Scientist: How does an antibody grip a patch where tyrosine rings, small hydroxyl groups and charges of both signs lie side by side? It has to cover the rings without stranding polar groups away from water. That is the problem posed by this site on a SiaC family regulatory phosphoprotein domain-containing protein.

The target sequence is: MEKIYIEPTRYTPEIYLDPDKGIISLKGKSYPENTFEFYEPIMKWIKEYSKNPKDTTTVNMEIVYFNSSTSKLFFNLLDILDEMRDKSKVIVNWIYDKENENAKEAGEDFVEDFPEMDIRLVEKDSLND

The starting antibody Fv is: VH: QVQLQESGPGLVKPSETLSLTCTVSGFSLKYLFAHWVRQAPGKGLEWLGVIIGQEPTAYNTPFTSRLTISVDTSKNQFSLKLSSVTAADTAVYYCARFRKLYIEHWGQGTLVTVSS VL: EIVLTQSPDFQSVTPKEKVTITCRASQSVDTFVHWYQQKPDQSPKLLIKHTSKLASGIPSRFSGSGSGTDFTLTINSLEAEDAATYYCQQNLGFKFTFGQGTKLEIK

Modelled complex:
């Protein structure tokens, strides 16, 4: 499988997918005009990776803003990762600024909806990182 | 505890710029999802645009050339400017806070009349 | 652009009747439809979020259903205080749209 890197835009996050290190990283803003079109290659990659994952898979999600369609896509992504736990130790870091109430609450909803998954709510200071 | 309040002149002359301010309390403006919505007398709700954080994200298509939404974090305010107004821009203007993917908090609304 | 069309535009209703208001989207919005109530000279108030979930403090006589393109708001056993204008709203993407509104009046 190939590495994927997608540069951030005003409307879409930075994407880093590394099959050799077992890293899935999304960072930035996500309110694409067509969510399916933007995320299709990313979801396809994750589904293929999940067939033969590394022993440990680290997922870093630092999404500052996102729309309703992206929220639903993130639930679908987490479903794949939850099913992959029989083949890989999956760690999901949901990273949010302490002043970002919407991002914090979304992370809490993910924890509630995926109670068997190791989802870590990682709070950051608003002046750093 | 969350409050939004619109303020600005109630009367604006045609061809001038309508300028409104929403003063907020009870939440951080840094990650603000805020909307402007208006309602002409006897008409329905019309979404104008949204600001996410400190950058405007989207405007309703008919307004893209006339509308500016901005934030002033030092004053706990976000603002609307609508240029080249006509009588069709007479409406009650609401600011609204978006939370959990729906609009949960609305301002009281302020009537702006466009008339000479 | 996603257009929401409500039906009816206006309805005169009798207390204790069941009232159904529909909202049709021009394309699928999944379950991302919300309903607002607006009484004269007041700001809109959230009634129903995500198609079918009651907002805090909303009486159980209100319910919502639907998915994709077709959504309904139902008021079981209408009360006089329910005379208002009702709006559906979608936020699938980054642009919001409202339905044109449905005005309910008491006979």

Colleague: Every structure and binding outcome here is computed, and none is measured. Numbering is sequential along each chain, with H: and L: marking the binder's heavy and light chains; target residues have no prefix. Each candidate is compared with the baseline, the best design so far.

Scientist: How does H:S28→N alter the interaction with the target?

Colleague: The predicted interaction is diminished, so serine stays. In CDR-H1, H:S28 hydrogen-bonds to E99. Asparagine can also donate a hydrogen bond, but its longer reach may not suit the spacing. That is only an inference, since this candidate has no reliable modelled position.

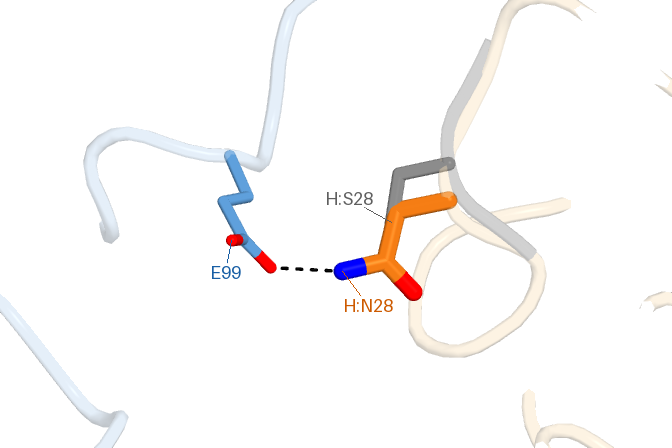
The H:S28→N swap beside target E99, with the old side chain gray, the new one orange and the target blue. In every panel, a dashed line is a polar contact in that particular model; the discussion ignores those that don't recur across predictions.

Scientist: Suppose someone swaps in H:I52→V and H:R97→K together. Is that an upgrade?

Colleague: No, a predicted downgrade, and neither is kept. H:I52 in CDR-H2 rests against target Y31 and Y65, while H:R97 in CDR-H3 forms a salt bridge with E101. Both replacements keep the general chemistry but are shorter, so they may fall short of their partners. The new geometry is uncertain, and neither swap can be blamed alone.

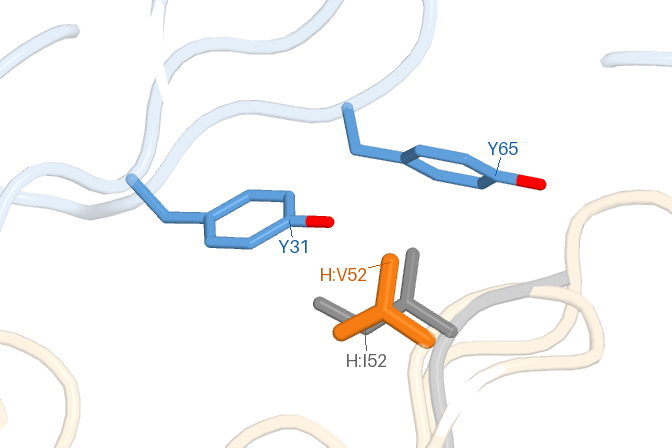
The H:I52→V swap with target Y31 and Y65.

Scientist: What happens to binding if L:N91→S is introduced?

Colleague: It is predicted to weaken greatly, so the baseline stands. L:N91 in CDR-L3 hydrogen-bonds to S68 through its backbone and its side chain. Serine may be too short to preserve that arrangement, though there is no trustworthy structure to confirm it.

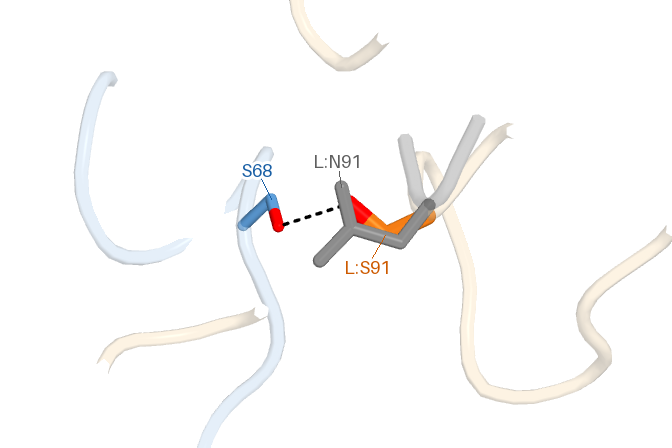
The L:N91→S swap with target S68.

Scientist: What do you predict for target engagement with H:P56→G?

Colleague: Probably no real change, and proline remains. This CDR-H2 residue only grazes R10, and glycine makes no lasting contact. Removing the ring seems to cost little because it contributes little here.

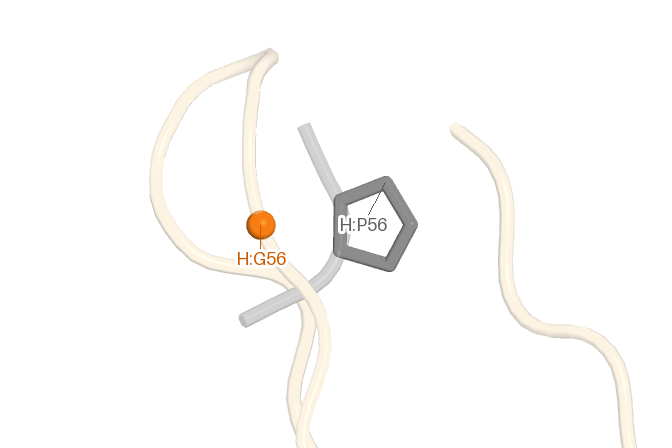
The H:P56→G swap, with no target residue near enough to draw.

Scientist: Is binding enhanced by L:D30→E?

Colleague: No, it is diminished in the prediction, so aspartate stays. L:D30 in CDR-L1 lies against K72 and forms a salt bridge with it. Glutamate has the same charge with an extra methylene, which suggests that length or flexibility matters too. Where it would settle is unclear.

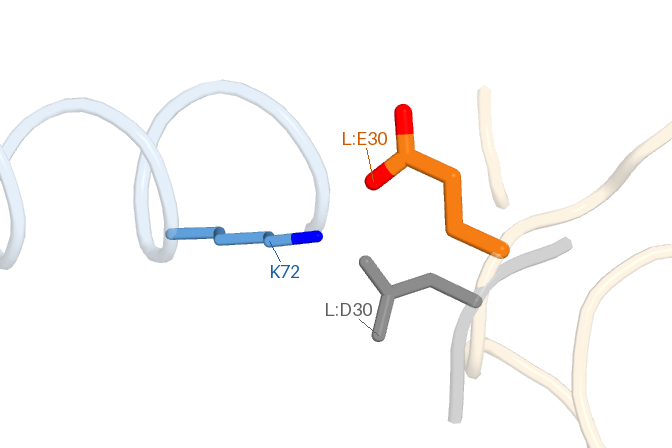
The L:D30→E swap with target K72.

Scientist: Is binding worse or better with L:N91→D?

Colleague: Better, as computed, and this becomes the baseline. Aspartate is about the size of asparagine and keeps the side-chain hydrogen bond to S68, although the backbone bond goes. Over in CDR-H3, H:R99 gains a salt bridge to E101 and contact with N102, and the H:K100 backbone bonds to N102. Meanwhile H:F33 loosens from Y65. The benefit may be indirect, since the local contacts don't explain it.

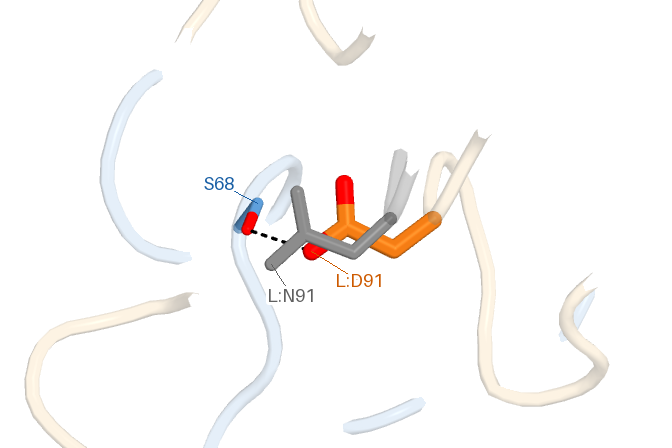
The L:N91→D swap with target S68.

Scientist: How do H:F33→I and L:F94→N together alter the interaction?

Colleague: The modelled interaction is enhanced, and both carry forward. In CDR-H1, H:F33 only skims Y65 and F66, whereas isoleucine fits against Y65. In CDR-L3, L:F94 touches target Y11, Y31 and E33; asparagine keeps the Y31 contact and hydrogen-bonds to that residue's backbone. Closer nonpolar fit and a satisfied backbone group could each help, but their effects can't be separated.

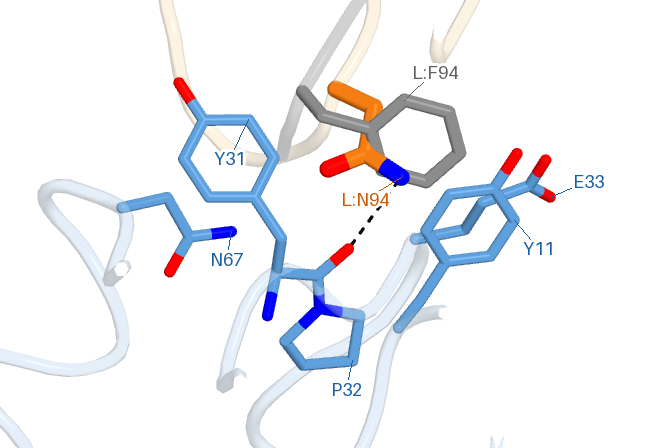
The L:F94→N swap with target Y11, Y31, P32, E33 and N67.

Scientist: Would swapping in H:A58→F be an upgrade?

Colleague: Yes, a predicted upgrade, and it joins the baseline. Alanine at this CDR-H2 position has no persistent contact, while phenylalanine reaches target Y11 and Y31, plausibly burying their aromatic surfaces. H:P56 now meets Y11 as well, and L:N94 adds hydrogen bonds to N67 and the P32 backbone. H:L101 gives up its contact and backbone bond with S68.

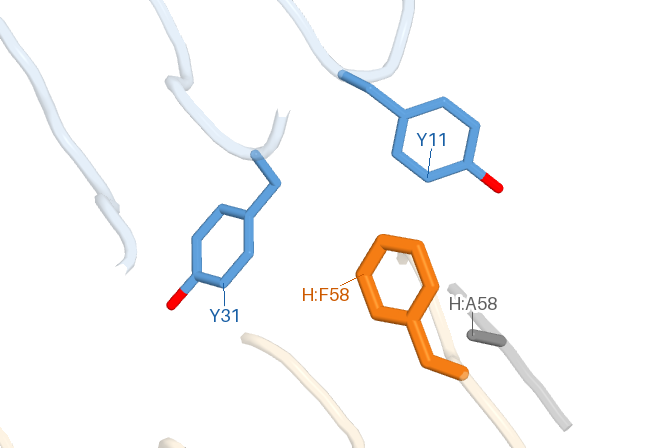
The H:A58→F swap with target Y11 and Y31.

Scientist: Suppose H:I33→T is introduced. What happens to binding?

Colleague: It is expected to weaken, so isoleucine stays. H:I33 sits against Y65, but threonine only brushes target Y31 and Y65. Though similarly branched, it is smaller and more polar, and probably covers the ring less well.

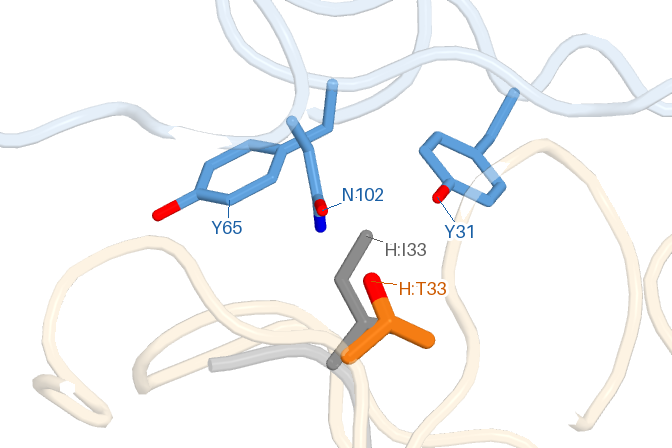
The H:I33→T swap with target Y31, Y65 and N102.

Scientist: What is the consequence of H:Y31→E for engagement?

Colleague: Weaker engagement is predicted, and the swap is dropped. The binder's tyrosine in CDR-H1 spreads across V64, Y65, D97, E99 and N100, and hydrogen-bonds to D97. Glutamate touches just Y65 and N100, with a hydrogen bond to Y65, while H:L101 regains contact with S68. The likely costs are lost coverage and a negative charge near acidic D97 and E99.

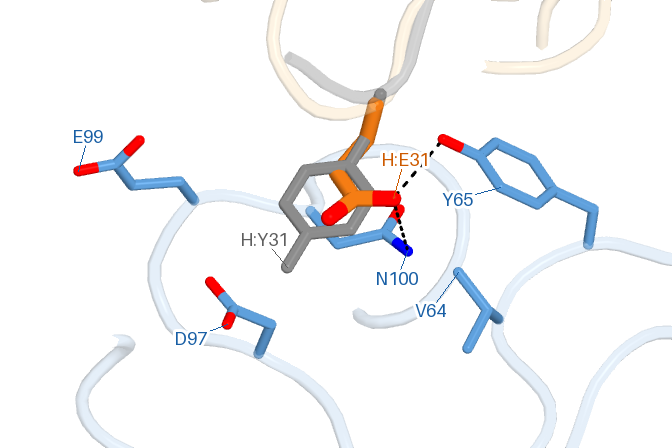
The H:Y31→E swap with target V64, Y65, D97, E99 and N100.

Scientist: Is binding enhanced by the reversal L:D91→N?

Colleague: No, predicted binding is essentially unaltered, so aspartate remains. Asparagine keeps the side-chain bond to S68 and restores the backbone one. Contacts form between H:L101 and S68 and between L:D30 and K72, along with a backbone bond from L:L92 to S69. However, H:L101 leaves F66 and S71, and L:F32 leaves S69. These shifts may cancel, and aspartate's earlier advantage appears to depend on the surrounding sequence.

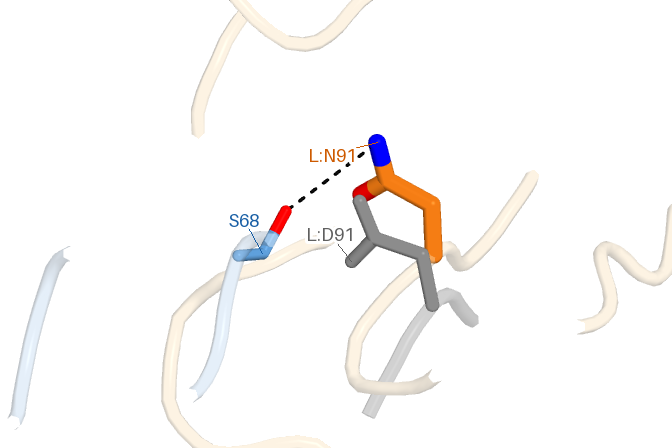
The L:D91→N swap with target S68.

Scientist: Is binding worse or better with H:P56→I?

Colleague: Better, by prediction, making this the new baseline. Proline by now touches Y11 and K29, and isoleucine touches only Y11. The neighbouring H:E55 backbone gains a hydrogen bond to R10, while the H:K30 backbone loses its bond to Y65. Isoleucine may let the loop adjust while still covering Y11. Simply removing proline seems insufficient, given glycine's neutral result, though that comes from a different baseline.

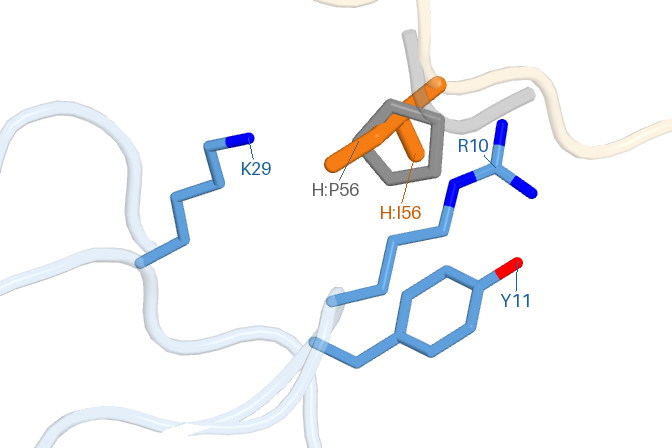
The H:P56→I swap with target R10, Y11 and K29.

Scientist: On this baseline, how does L:D91→N alter the interaction?

Colleague: It leaves the computed interaction about the same, and aspartate is retained. The hydrogen bond to S68 passes from side chain to backbone. L:L92 gains contact and a backbone bond with S69, while L:F32 loses its S69 contact. Either residue seems to fit, so size may matter more than charge here.

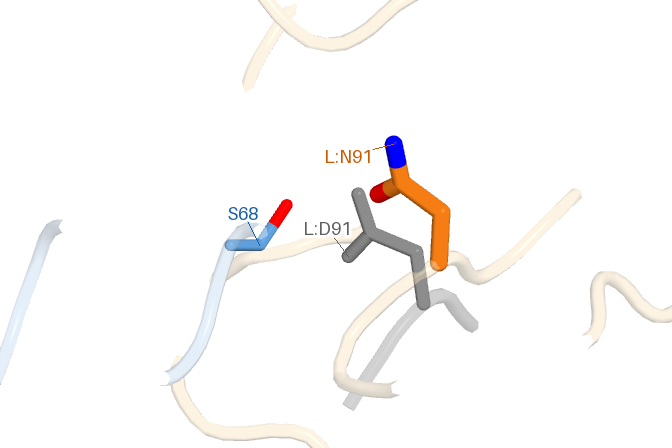
The L:D91→N swap beside target S68.

Scientist: Suppose someone swaps in H:G53→I. Is that an upgrade?

Colleague: No, a large predicted downgrade, so glycine stays. H:G53 in CDR-H2 lies at the edge of Y65. Isoleucine reaches V64, and H:I56 picks up target Y31, but H:Y31 loses Y65, H:I52 loses target Y31, and the bond from H:E55 to R10 disappears. The added bulk probably displaces its neighbours, or the loop may need a backbone shape that glycine adopts more easily.

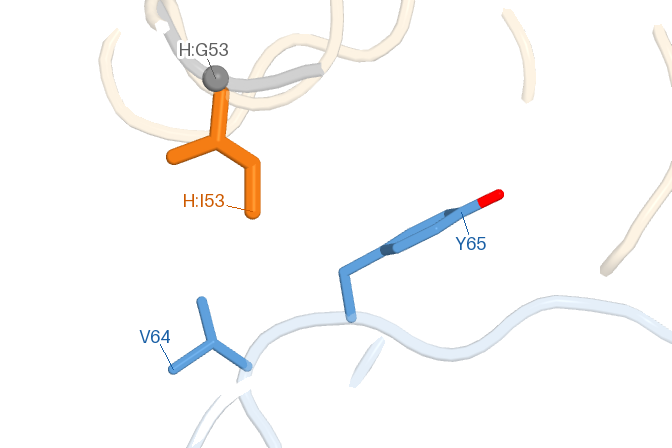
The H:G53→I swap with target V64 and Y65.

Scientist: What happens to binding with H:R99→I?

Colleague: Little change is predicted, and arginine remains. In CDR-H3, H:R99 forms salt bridges with E101 and E105, whereas isoleucine simply leans against E101. The contacts alone don't explain the tie. Perhaps the salt bridges only just repay the cost of taking their charges out of water.

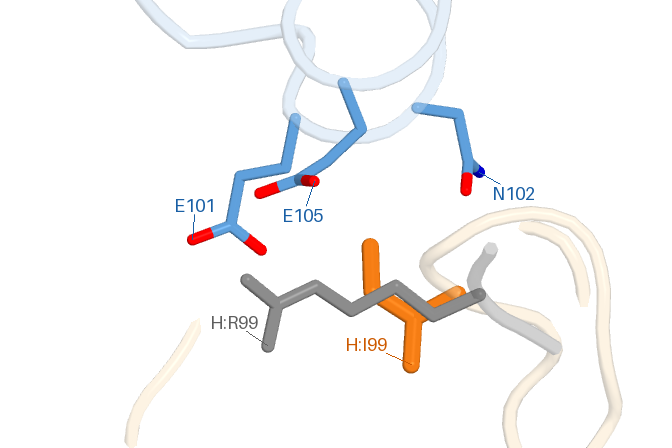
The H:R99→I swap with target E101, N102 and E105.

Scientist: Which design is best overall?

Colleague: The one carrying H:F33→I, H:P56→I, H:A58→F, L:N91→D and L:F94→N. Its predicted binding is far better than the start's, and its interface is modelled with confidence.

Its sequence is: VH: QVQLQESGPGLVKPSETLSLTCTVSGFSLKYLIAHWVRQAPGKGLEWLGVIIGQEITFYNTPFTSRLTISVDTSKNQFSLKLSSVTAADTAVYYCARFRKLYIEHWGQGTLVTVSS VL: EIVLTQSPDFQSVTPKEKVTITCRASQSVDTFVHWYQQKPDQSPKLLIKHTSKLASGIPSRFSGSGSGTDFTLTINSLEAEDAATYYCQQDLGNKFTFGQGTKLEIK

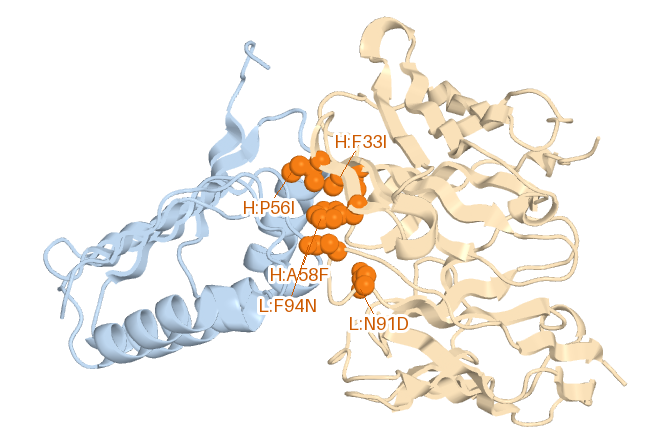
The whole final complex, with the target pale blue, the binder pale orange and side chains that differ from the start as orange spheres.

Scientist: So what does this target want from a binder?

Colleague: The predictions favor nonpolar cover for its tyrosines: H:I33 and H:I52 against Y65, H:I56 against Y11, and the ring of H:F58 against target Y11 and Y31. They also favor a broad aromatic at H:Y31, spanning from V64 and Y65 to the acidic stretch around D97.

Around that core, they favor polar groups of suitable reach: H:S28, L:D30 for K72, and aspartate or asparagine at L:91 for S68. L:N94 bonds to the target's backbone and N67, and H:R97 pairs with E101, although these residues, like H:I52, are never varied alone. The charge at H:R99 appears dispensable.

They argue most strongly against bulk at H:G53 and shortening L:91 to serine. They also disfavor an acid at H:31, a small polar residue at H:33, and lengthening H:S28 or L:D30, even with similar chemistry.